# Substitutions in a minibinder against an AsnC family regulator

A phenylalanine projected from a β-strand at the binding site of the target, an AsnC family transcriptional regulator from Thermofilum pendens. Its ring was met by several side chains of a 70-residue minibinder. Every structure and binding effect described here was a computational prediction, and none was measured.

Target sequence: MPAGRVRTVTYLIMLAKVMFRESMSSQNKITVFLLVNVGVGREDDVLKAIRSMEFVEEAYIVYGEYDIVAKISLPALELLDKVVTNIRKLGGVTRTSTLITSSR

Starting binder sequence: METLKYRVIVYNEDGEKVSDSEQTLTVVGEEEWLYTLELEDGRKVAAPKSYDYFFQLDPDGEVYELERIN

A model of the two together, with the target as the first chain:
């Protein structure tokens, strides 16, 4: 986990809201989009690494504010931190942003 | 100019709600799964096209809770 109490408190509030909405939908799968920026020239090797990771359904290069979008399917929300941390540890990753969806 | 309406809730670093507003967000980009939307303050968020409710979380930033209205 990144250092700091702030992330932990806000993260828990967000998880509680998502879990509440999921309990109403009976869905057991949580879809997350991870938005990734990478260093210049690192797009292809970071993309390959992301695509090989557990829980990553698809990933592709995009053009705009982010460089890579990864669609991640989690069986349990507590796995989110592990996946995000593993992606952030990849050489070449400079920034991530996480979109956590609730069921439709 | 294409726009979408969302309820936007912003949380600070301590997890406190600092704003809760209905905003008309401008579509400034589009990818296969995502829009790029511009908030009224000029910040940009990515919004999944197939989900009406989501959170955007940066490790060191504010948390946004968004719910599509239209």
């Amino acid at each position: 986990m990144p250092a700091g109490r702030v992330r932990t408190v806000t993260y828990l509030i967000m998880l509680a809201k998502v879990m509440f909405r999921e309990s109403m939908s009976s869905q057991n799968k949580i879809t997350v989009f991870l938005l990734v920026n990478v260093g210049v020239g690192r797009e292809d090797d970071v993309l390959k690494a992301i695509r090989s990771m557990e829980f990553v359904e698809e990933a592709y290069i995009v053009y705009g504010e982010y460089d890579i979008v990864a669609k991640i399917s989690l069986p349990a929300l507590e796995l989110l931190d592990k996946v995000v941390t593993n992606i952030r540890k990849l050489g070449g990753v400079t920034r991530t942003s996480t979109l956590i969806t609730s069921s439709r | 100019m294409e726009t979408l309406k969302y309820r936007v809730i912003v949380y600070n670093e301590d997890g406190e709600k600092v704003s809760d507003s209905e905003q008309t967000l401008t579509v400034v980009g589009e990818e296969e799964w995502l829009y790029t939307l511009e908030l009224e303050d000029g910040r940009k968020v990515a919004a999944p096209k197939s989900y009406d409710y989501f959170f955007q979380l940066d490790p060191d930033g504010e948390v946004y809770e968004l719910e599509r209205i239209n």

That ring, target Phe33, lay against binder Trp33, Leu34, Pro48 and Tyr51. Binder residues 53 to 57 paired as a strand with target residues 98 to 102, beside a target helix bearing Met14 and Lys17. Each design was compared with the parent sequence, the best obtained up to that point. All substitutions were in the binder.

## Glutamate 31 to glutamine, alanine 46 to histidine, proline 48 to serine, glutamine 56 to alanine

These substitutions brought a large decline in predicted binding, and no reliable complex was modelled. Pro48 had rested on target Phe33 and Thr101, and Gln56 had hydrogen-bonded to target Ser97. Polar serine may have suited the aromatic surface poorly, although its effect was not isolated. The parent sequence was retained.

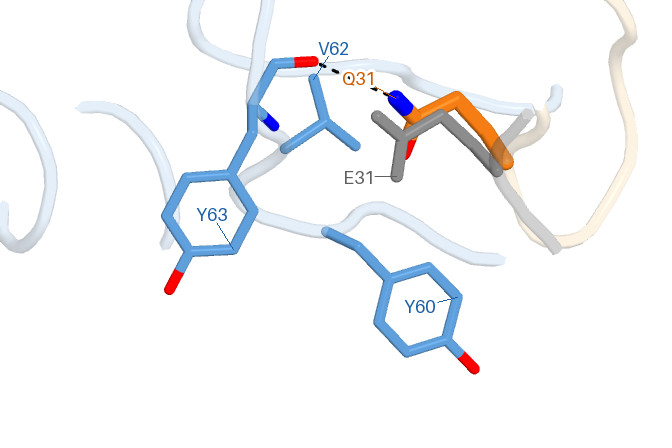
Glutamate 31 to glutamine near target Tyr60, Val62 and Tyr63, with the old side chain gray, the new one orange and target residues blue. In every panel, a dashed line is a polar contact in that particular model; the text goes by what most predictions agree on, which may be fewer bonds.

## Asparagine 12 to leucine, phenylalanine 54 to arginine, glutamate 65 to arginine

Compared with the parent sequence, this design gave looser predicted binding and was discarded. The binder shifted, and residue 12 lost its backbone hydrogen bond to target Thr10. Arg54 kept target Leu99 but lost Thr101. Charge reversal at position 65 removed a salt bridge to target Lys17, a plausible cost.

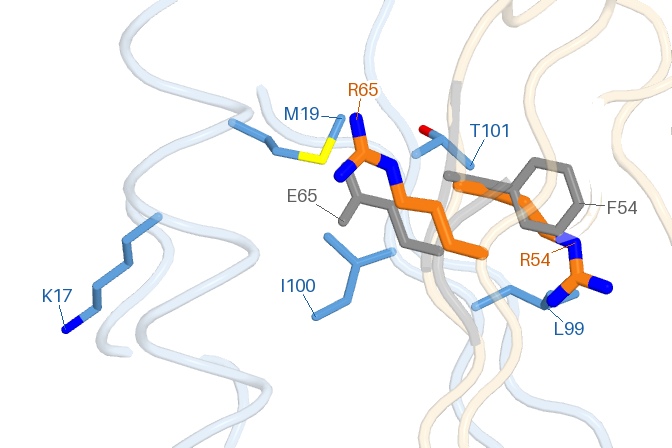
Phenylalanine 54 to arginine and glutamate 65 to arginine, with target Lys17, Met19, Leu99 and Thr101.

## Lysine 5 to arginine, alanine 46 to lysine, aspartate 58 to asparagine, valine 63 to leucine

This combination was predicted to enhance affinity and became the parent sequence. Leu63 reached target Ile13 and Met14, where valine had met only Thr10. The long Lys46 side chain lay against target Leu35, which alanine had grazed. Asn58 traded a salt bridge with target Arg95 for a hydrogen bond to Ser97, while Arg5 made no lasting contact. No substitution could be credited alone.

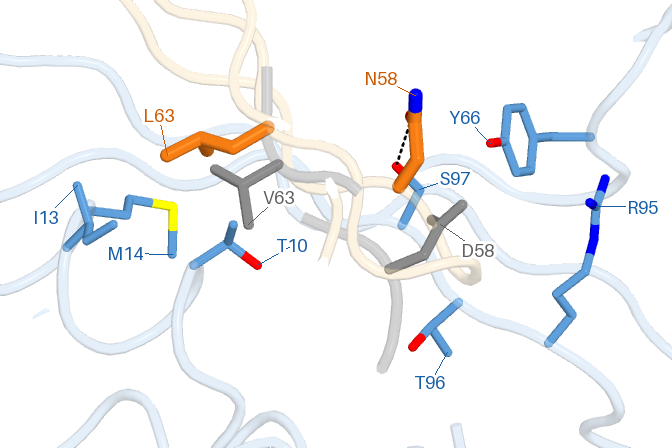
Valine 63 to leucine and aspartate 58 to asparagine, with target Thr10, Ile13, Met14, Arg95 and Ser97.

## Glutamate 31 to glycine, leucine 34 to alanine, tyrosine 51 to isoleucine, leucine 57 to isoleucine

Predicted affinity fell sharply, no dependable pose emerged, and the design was dropped. Leu34 had covered target Phe33 and Val69, probably beyond the reach of alanine. Isoleucine could not supply the hydrogen bond from Tyr51 to target Thr31.

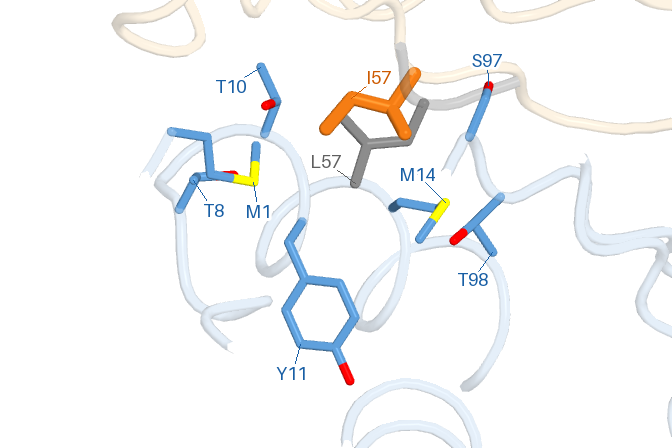
Leucine 57 to isoleucine, laid onto the parent pose near target Tyr11, Met14, Ser97 and Thr98.

## Leucine 34 to isoleucine, glutamine 56 to alanine, proline 59 to glutamate, leucine 63 to isoleucine

With these substitutions the modelled complex was weaker, and the parent sequence stood. Ile34 kept target Phe33 but exchanged Val69 for Leu35 and Tyr66, while Ile63 lost target Ile13 and Met14. Glu59 added a salt bridge to target Arg88 and hydrogen bonds to Thr96, which apparently did not offset the other changes.

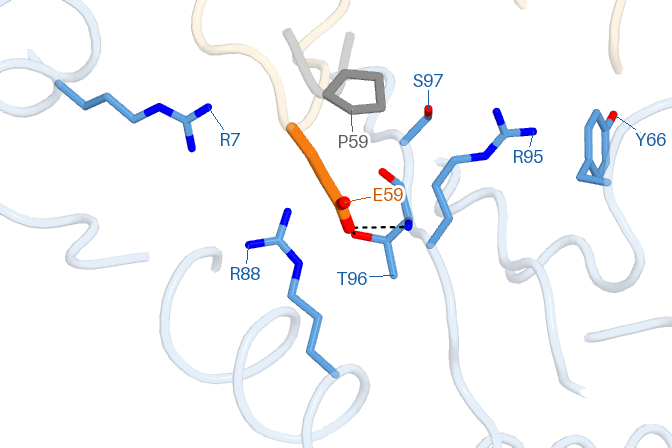
Proline 59 to glutamate, with target Arg88, Arg95, Thr96 and Ser97.

## Phenylalanine 55 to valine, proline 59 to leucine, glutamate 67 to aspartate

The predicted outcome was a steep decline in binding, and the design was rejected. Phe55 had spanned target Met14, Lys17 and Val18, whereas valine reached only Met14. The backbone pairing survived, suggesting that lost side-chain coverage mattered. Leu59 stayed against target Arg95, and the salt bridge from position 67 moved from target Arg104 to Arg21.

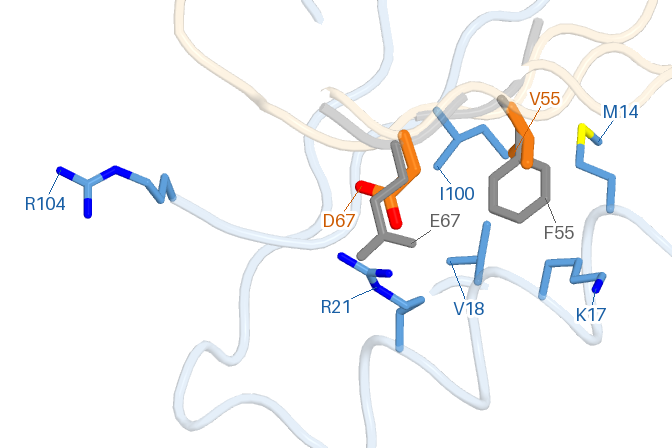
Phenylalanine 55 to valine and glutamate 67 to aspartate, with target Met14, Lys17, Val18, Arg21 and Arg104.

## Glutamate 13 to leucine, phenylalanine 55 to lysine, glutamine 56 to glutamate, leucine 57 to histidine

Relative to the parent sequence, which was kept, these substitutions produced much looser predicted binding. The pose shifted, and both Lys55 and His57 left target Met14 while preserving their backbone hydrogen bonds. Polar side chains probably matched this hydrophobic helix face badly. Glu56 hydrogen-bonded to target Ser97, and the Leu13 backbone to target Arg7.

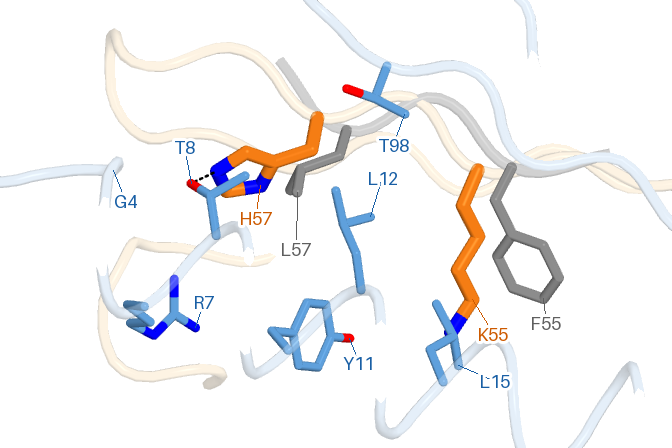
Phenylalanine 55 to lysine and leucine 57 to histidine, with target Thr8, Tyr11, Leu15 and Thr98.

## Proline 48 to isoleucine, proline 59 to lysine, arginine 68 to glutamate

This design was strongly affinity-reducing in the prediction, yielded no credible complex and was set aside. Pro48 had fitted among target Phe33, Leu99 and Thr101. Since isoleucine was also nonpolar, proline's compact shape or backbone constraint may have mattered. Lys59 also brought positive charge to a position beside target Arg95.

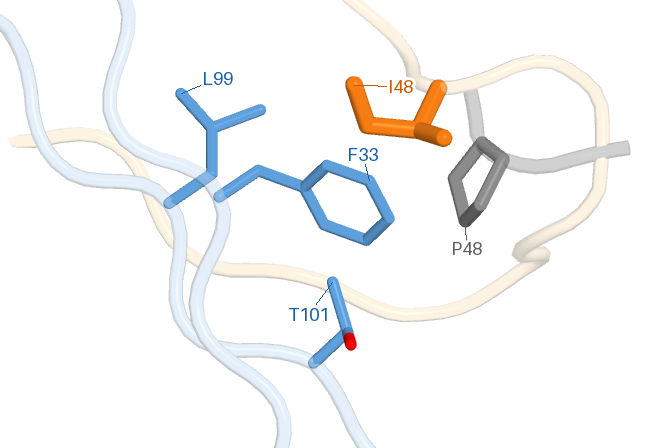
Proline 48 to isoleucine, with target Phe33, Leu99 and Thr101.

## Tyrosine 11 to aspartate, tryptophan 33 to leucine, proline 48 to phenylalanine

Predicted affinity dropped greatly, the binder could not be placed with confidence, and the parent sequence remained. Tyr11 had touched target Ile13, and Trp33 had covered a broad patch including target Phe33, Tyr60 and Lys71. Leucine offered less surface there, while phenylalanine may have crowded position 48.

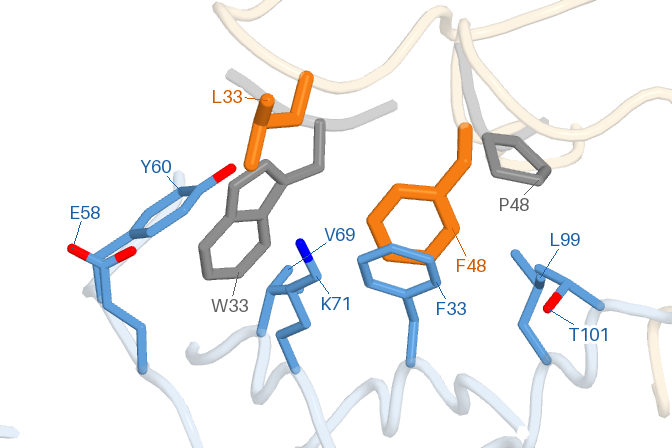
Tryptophan 33 to leucine and proline 48 to phenylalanine, laid onto the parent pose near target Phe33, Tyr60, Leu99 and Thr101.

## Methionine 1 to proline, aspartate 14 to asparagine, glutamate 38 to lysine

Introducing these substitutions made the modelled complex tighter, and the design became the parent sequence. Residue 14 only brushed target Val9 before and after, and the other positions had no stable target contact. The contacts did not explain the gain.

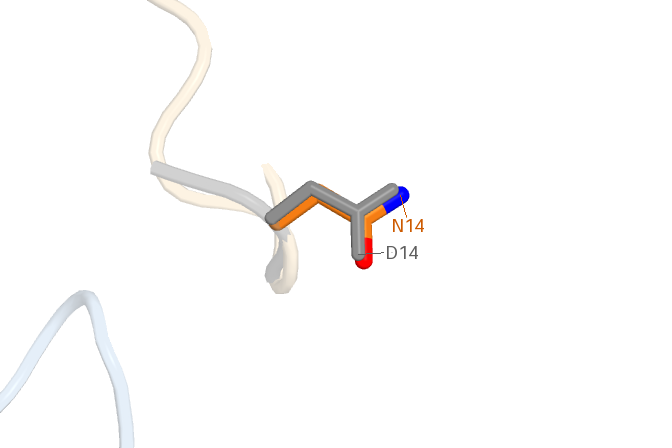
Aspartate 14 to asparagine, with no target residue close enough to be drawn.

## Tryptophan 33 to histidine, lysine 46 to tyrosine, leucine 57 to isoleucine, proline 59 to glutamate

The result was essentially no change in predicted binding, so the parent sequence was kept. In a shifted pose, His33 covered less surface but hydrogen-bonded to target Glu58, and Tyr46 hydrogen-bonded to target Glu65. Ile57 moved from target Tyr11 and Met14 to other nonpolar residues, including Leu12 and Ile13, while Glu59 formed a salt bridge with target Arg88. Gains and losses may have cancelled.

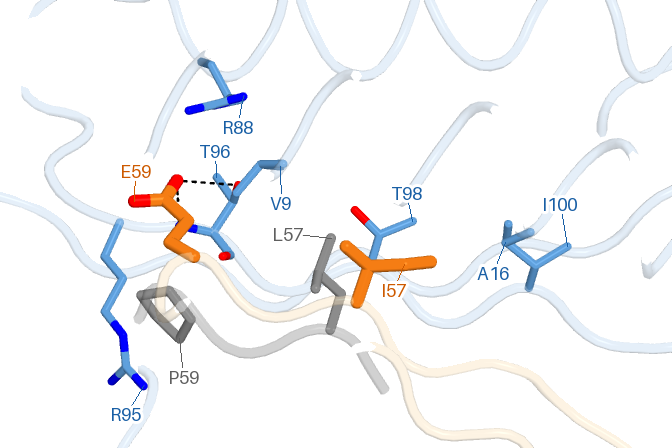
Leucine 57 to isoleucine and proline 59 to glutamate, with target Ala16, Arg88, Arg95, Thr96 and Ile100.

## Asparagine 12 to methionine, glutamine 56 to isoleucine, leucine 57 to phenylalanine, glutamate 65 to lysine

Against the parent sequence, this design showed far looser predicted binding and was abandoned. Phe57 lost target Tyr11 and Met14, perhaps because its ring was too bulky. Ile56 gave up the hydrogen bond to target Ser97, and Lys65 the salt bridge to target Lys17. The binder shifted, breaking the backbone pairing of Tyr53 with target Ser102.

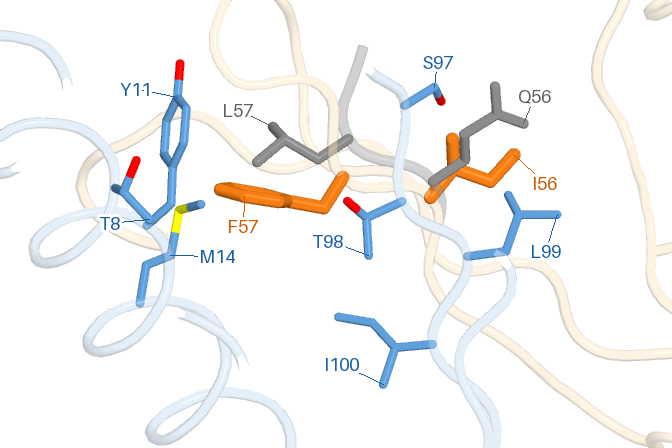
Leucine 57 to phenylalanine and glutamine 56 to isoleucine, with target Tyr11, Met14, Ser97, Thr98 and Leu99.

## Glutamate 31 to aspartate, serine 50 to glutamate, glutamate 62 to isoleucine

These substitutions were computed to enhance affinity and were carried forward. Asp31 only skimmed target Val62, and neither Glu50 nor Ile62 held a target contact. Elsewhere, binder Asp52 came against target Arg104, and binder Glu67 formed a salt bridge with it. Any benefit was therefore probably indirect.

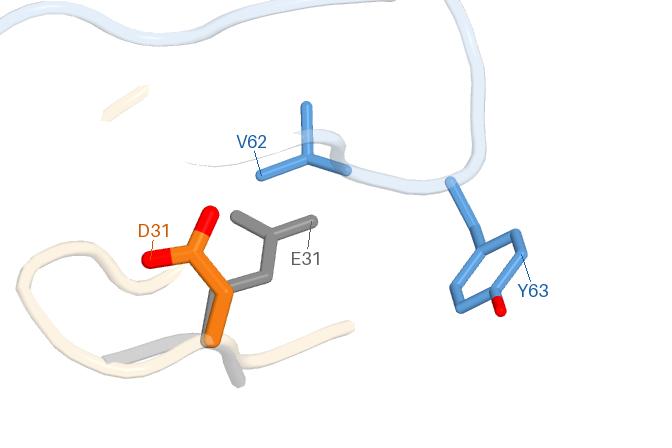
Glutamate 31 to aspartate, with target Val62 and Tyr63.

## Glutamate 13 to phenylalanine, tyrosine 53 to arginine, glutamate 67 to serine, arginine 68 to tyrosine

Predicted affinity went down, and the design was not adopted. Tyr53 had lain against target Arg21, whereas Arg53, possibly repelled, met Met19 in a shifted pose. Ser67 and Tyr68 lost the salt bridge and backbone hydrogen bond, respectively, to target Arg104. Phe13 made no lasting contact.

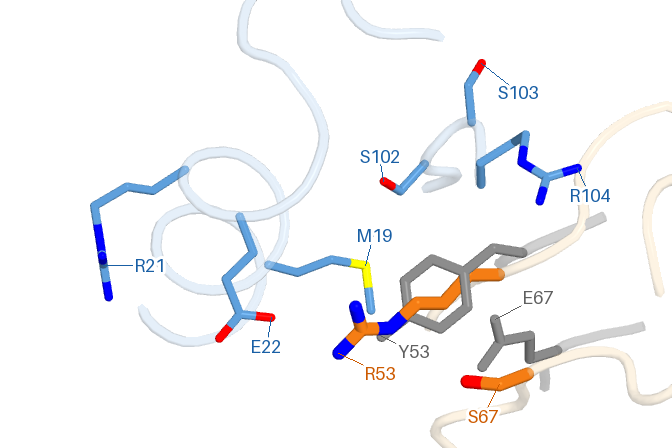
Tyrosine 53 to arginine and glutamate 67 to serine, with target Met19, Arg21, Ser102 and Arg104.

## Tyrosine 11 to histidine, leucine 34 to tryptophan, tyrosine 51 to phenylalanine, aspartate 52 to alanine

With this combination, binding was predicted to be much weaker, no trustworthy pose was found, and the parent sequence stood. Phe51 lacked the hydroxyl for bonding to target Thr31, and Ala52 lacked the charge that had paired with target Arg104. Trp34 may also have been too large beside target Phe33.

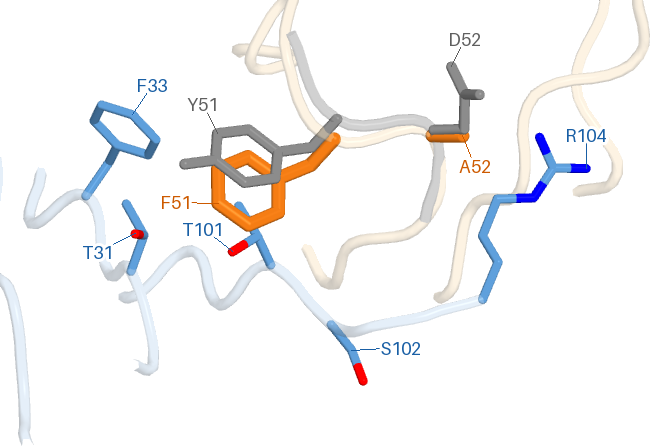
Tyrosine 51 to phenylalanine and aspartate 52 to alanine, laid onto the parent pose near target Thr31, Phe33 and Arg104.

## Lysine 17 to valine, lysine 44 to arginine, leucine 63 to valine

These substitutions left predicted binding about unchanged and were not carried forward. Arg44 lay against target Glu65 as lysine had, and binder position 17 stayed off the interface. Val63 lost target Ile13 and Met14, but binder Tyr11 and Gly15 gained contact with target Thr10, perhaps compensating.

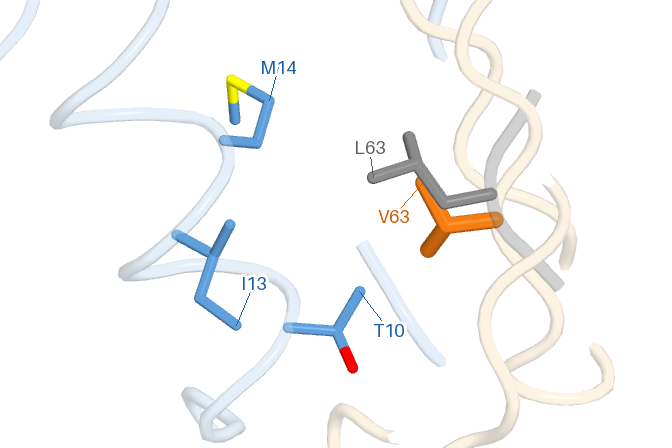
Leucine 63 to valine, with target Thr10, Ile13 and Met14.

## Tryptophan 33 to phenylalanine, lysine 46 to leucine, tyrosine 51 to methionine

Compared with the parent sequence, this design had far looser predicted binding and was discarded. Phe33 of the binder lost target Val69 and Ala70, while Leu46 kept target Leu35. Met51 left target Thr31 and Phe33 altogether. Because an earlier design had tolerated other substitutions at positions 33 and 46, losing Tyr51 seemed the likeliest cause.

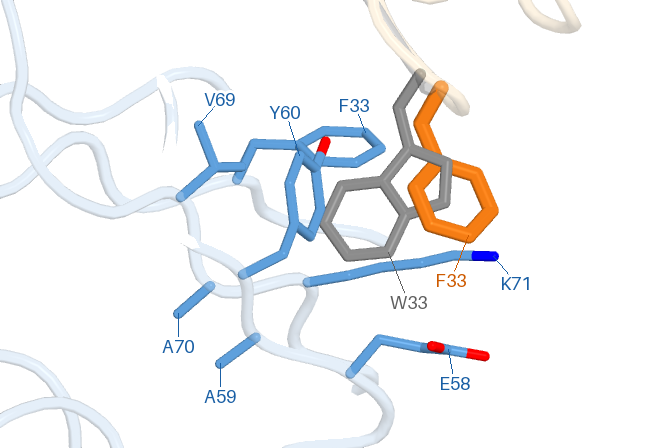
Tryptophan 33 to phenylalanine, with target Phe33, Glu58, Tyr60, Val69 and Lys71.

## Arginine 5 to lysine, valine 10 to threonine, lysine 17 to valine, leucine 63 to valine

This design was roughly affinity-neutral in the prediction and did not replace the parent sequence. Binder positions 5, 10 and 17 had no stable target contact in either form. Val63 again reached only target Thr10, suggesting that leucine's extra reach was dispensable.

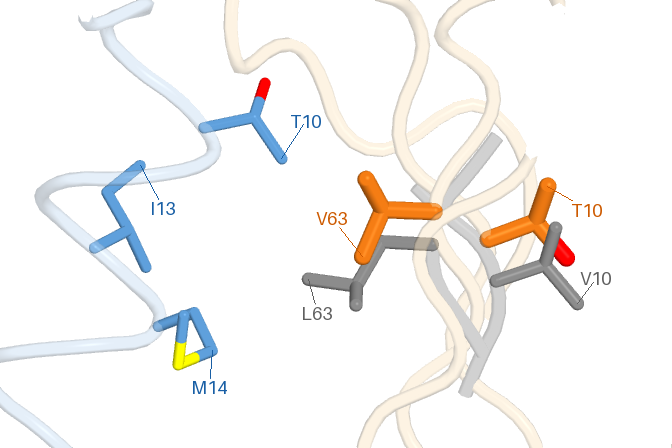
Leucine 63 to valine and valine 10 to threonine, with target Thr10, Ile13 and Met14.

## Valine 18 to glutamine, lysine 44 to arginine, leucine 63 to valine

Predicted affinity stayed about the same, and the parent sequence was retained. Gln18 remained off the interface, Arg44 only grazed target Glu65, and Val63 kept only target Thr10. Binder Asp52 lost its salt bridge to target Arg104 without evident net cost.

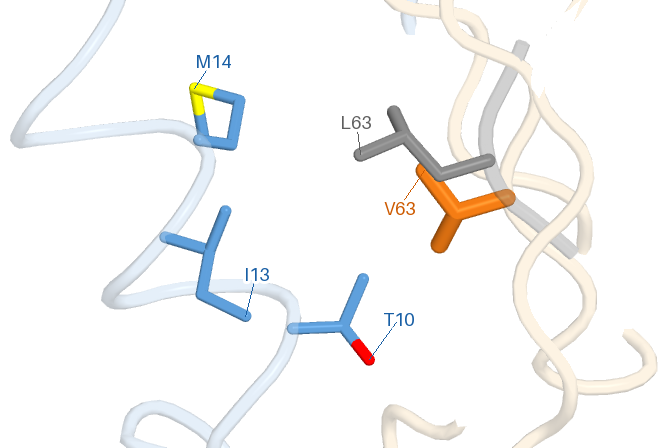
Leucine 63 to valine, with target Thr10, Ile13 and Met14.

## The final design and what the predictions favored

The best design combined the sets of substitutions that introduced Leu63, Pro1 and Asp31. It had a confidently modelled interface and far better predicted binding than the starting binder.

Final binder sequence: PETLRYRVIVYNENGEKVSDSEQTLTVVGEDEWLYTLKLEDGRKVKAPKEYDYFFQLNPDGILYELERIN

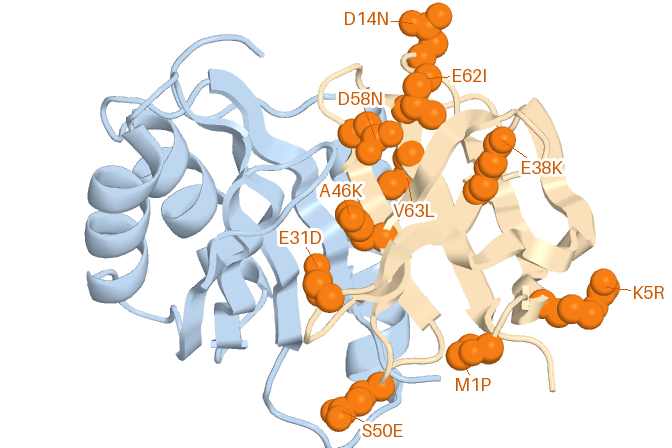
The final complex, with the target pale blue, the binder pale orange and side chains differing from the start as orange spheres.

Because substitutions came in groups, individual preferences remained inferences. Around target Phe33, the predictions favored compact Pro48, medium-sized Leu34 and Tyr51, whose hydroxyl reached target Thr31. Every design that replaced one of these fared worse. Binder position 33 was best served by tryptophan, although histidine was tolerated in one combination.

The predictions also favored a binder strand paired with target residues 98 to 102, carrying aromatic Tyr53, Phe54 and Phe55, hydrogen-bonding Gln56 and an aliphatic residue at 57. Acidic binder residues suited the target's basic rim, with Glu65 facing Lys17 and Asp52 and Glu67 facing Arg104. Binder position 63 accepted leucine or valine. The predictions argued against positive charge at binder positions 53 to 55 or 65, a small side chain at 55 and a ring at 57.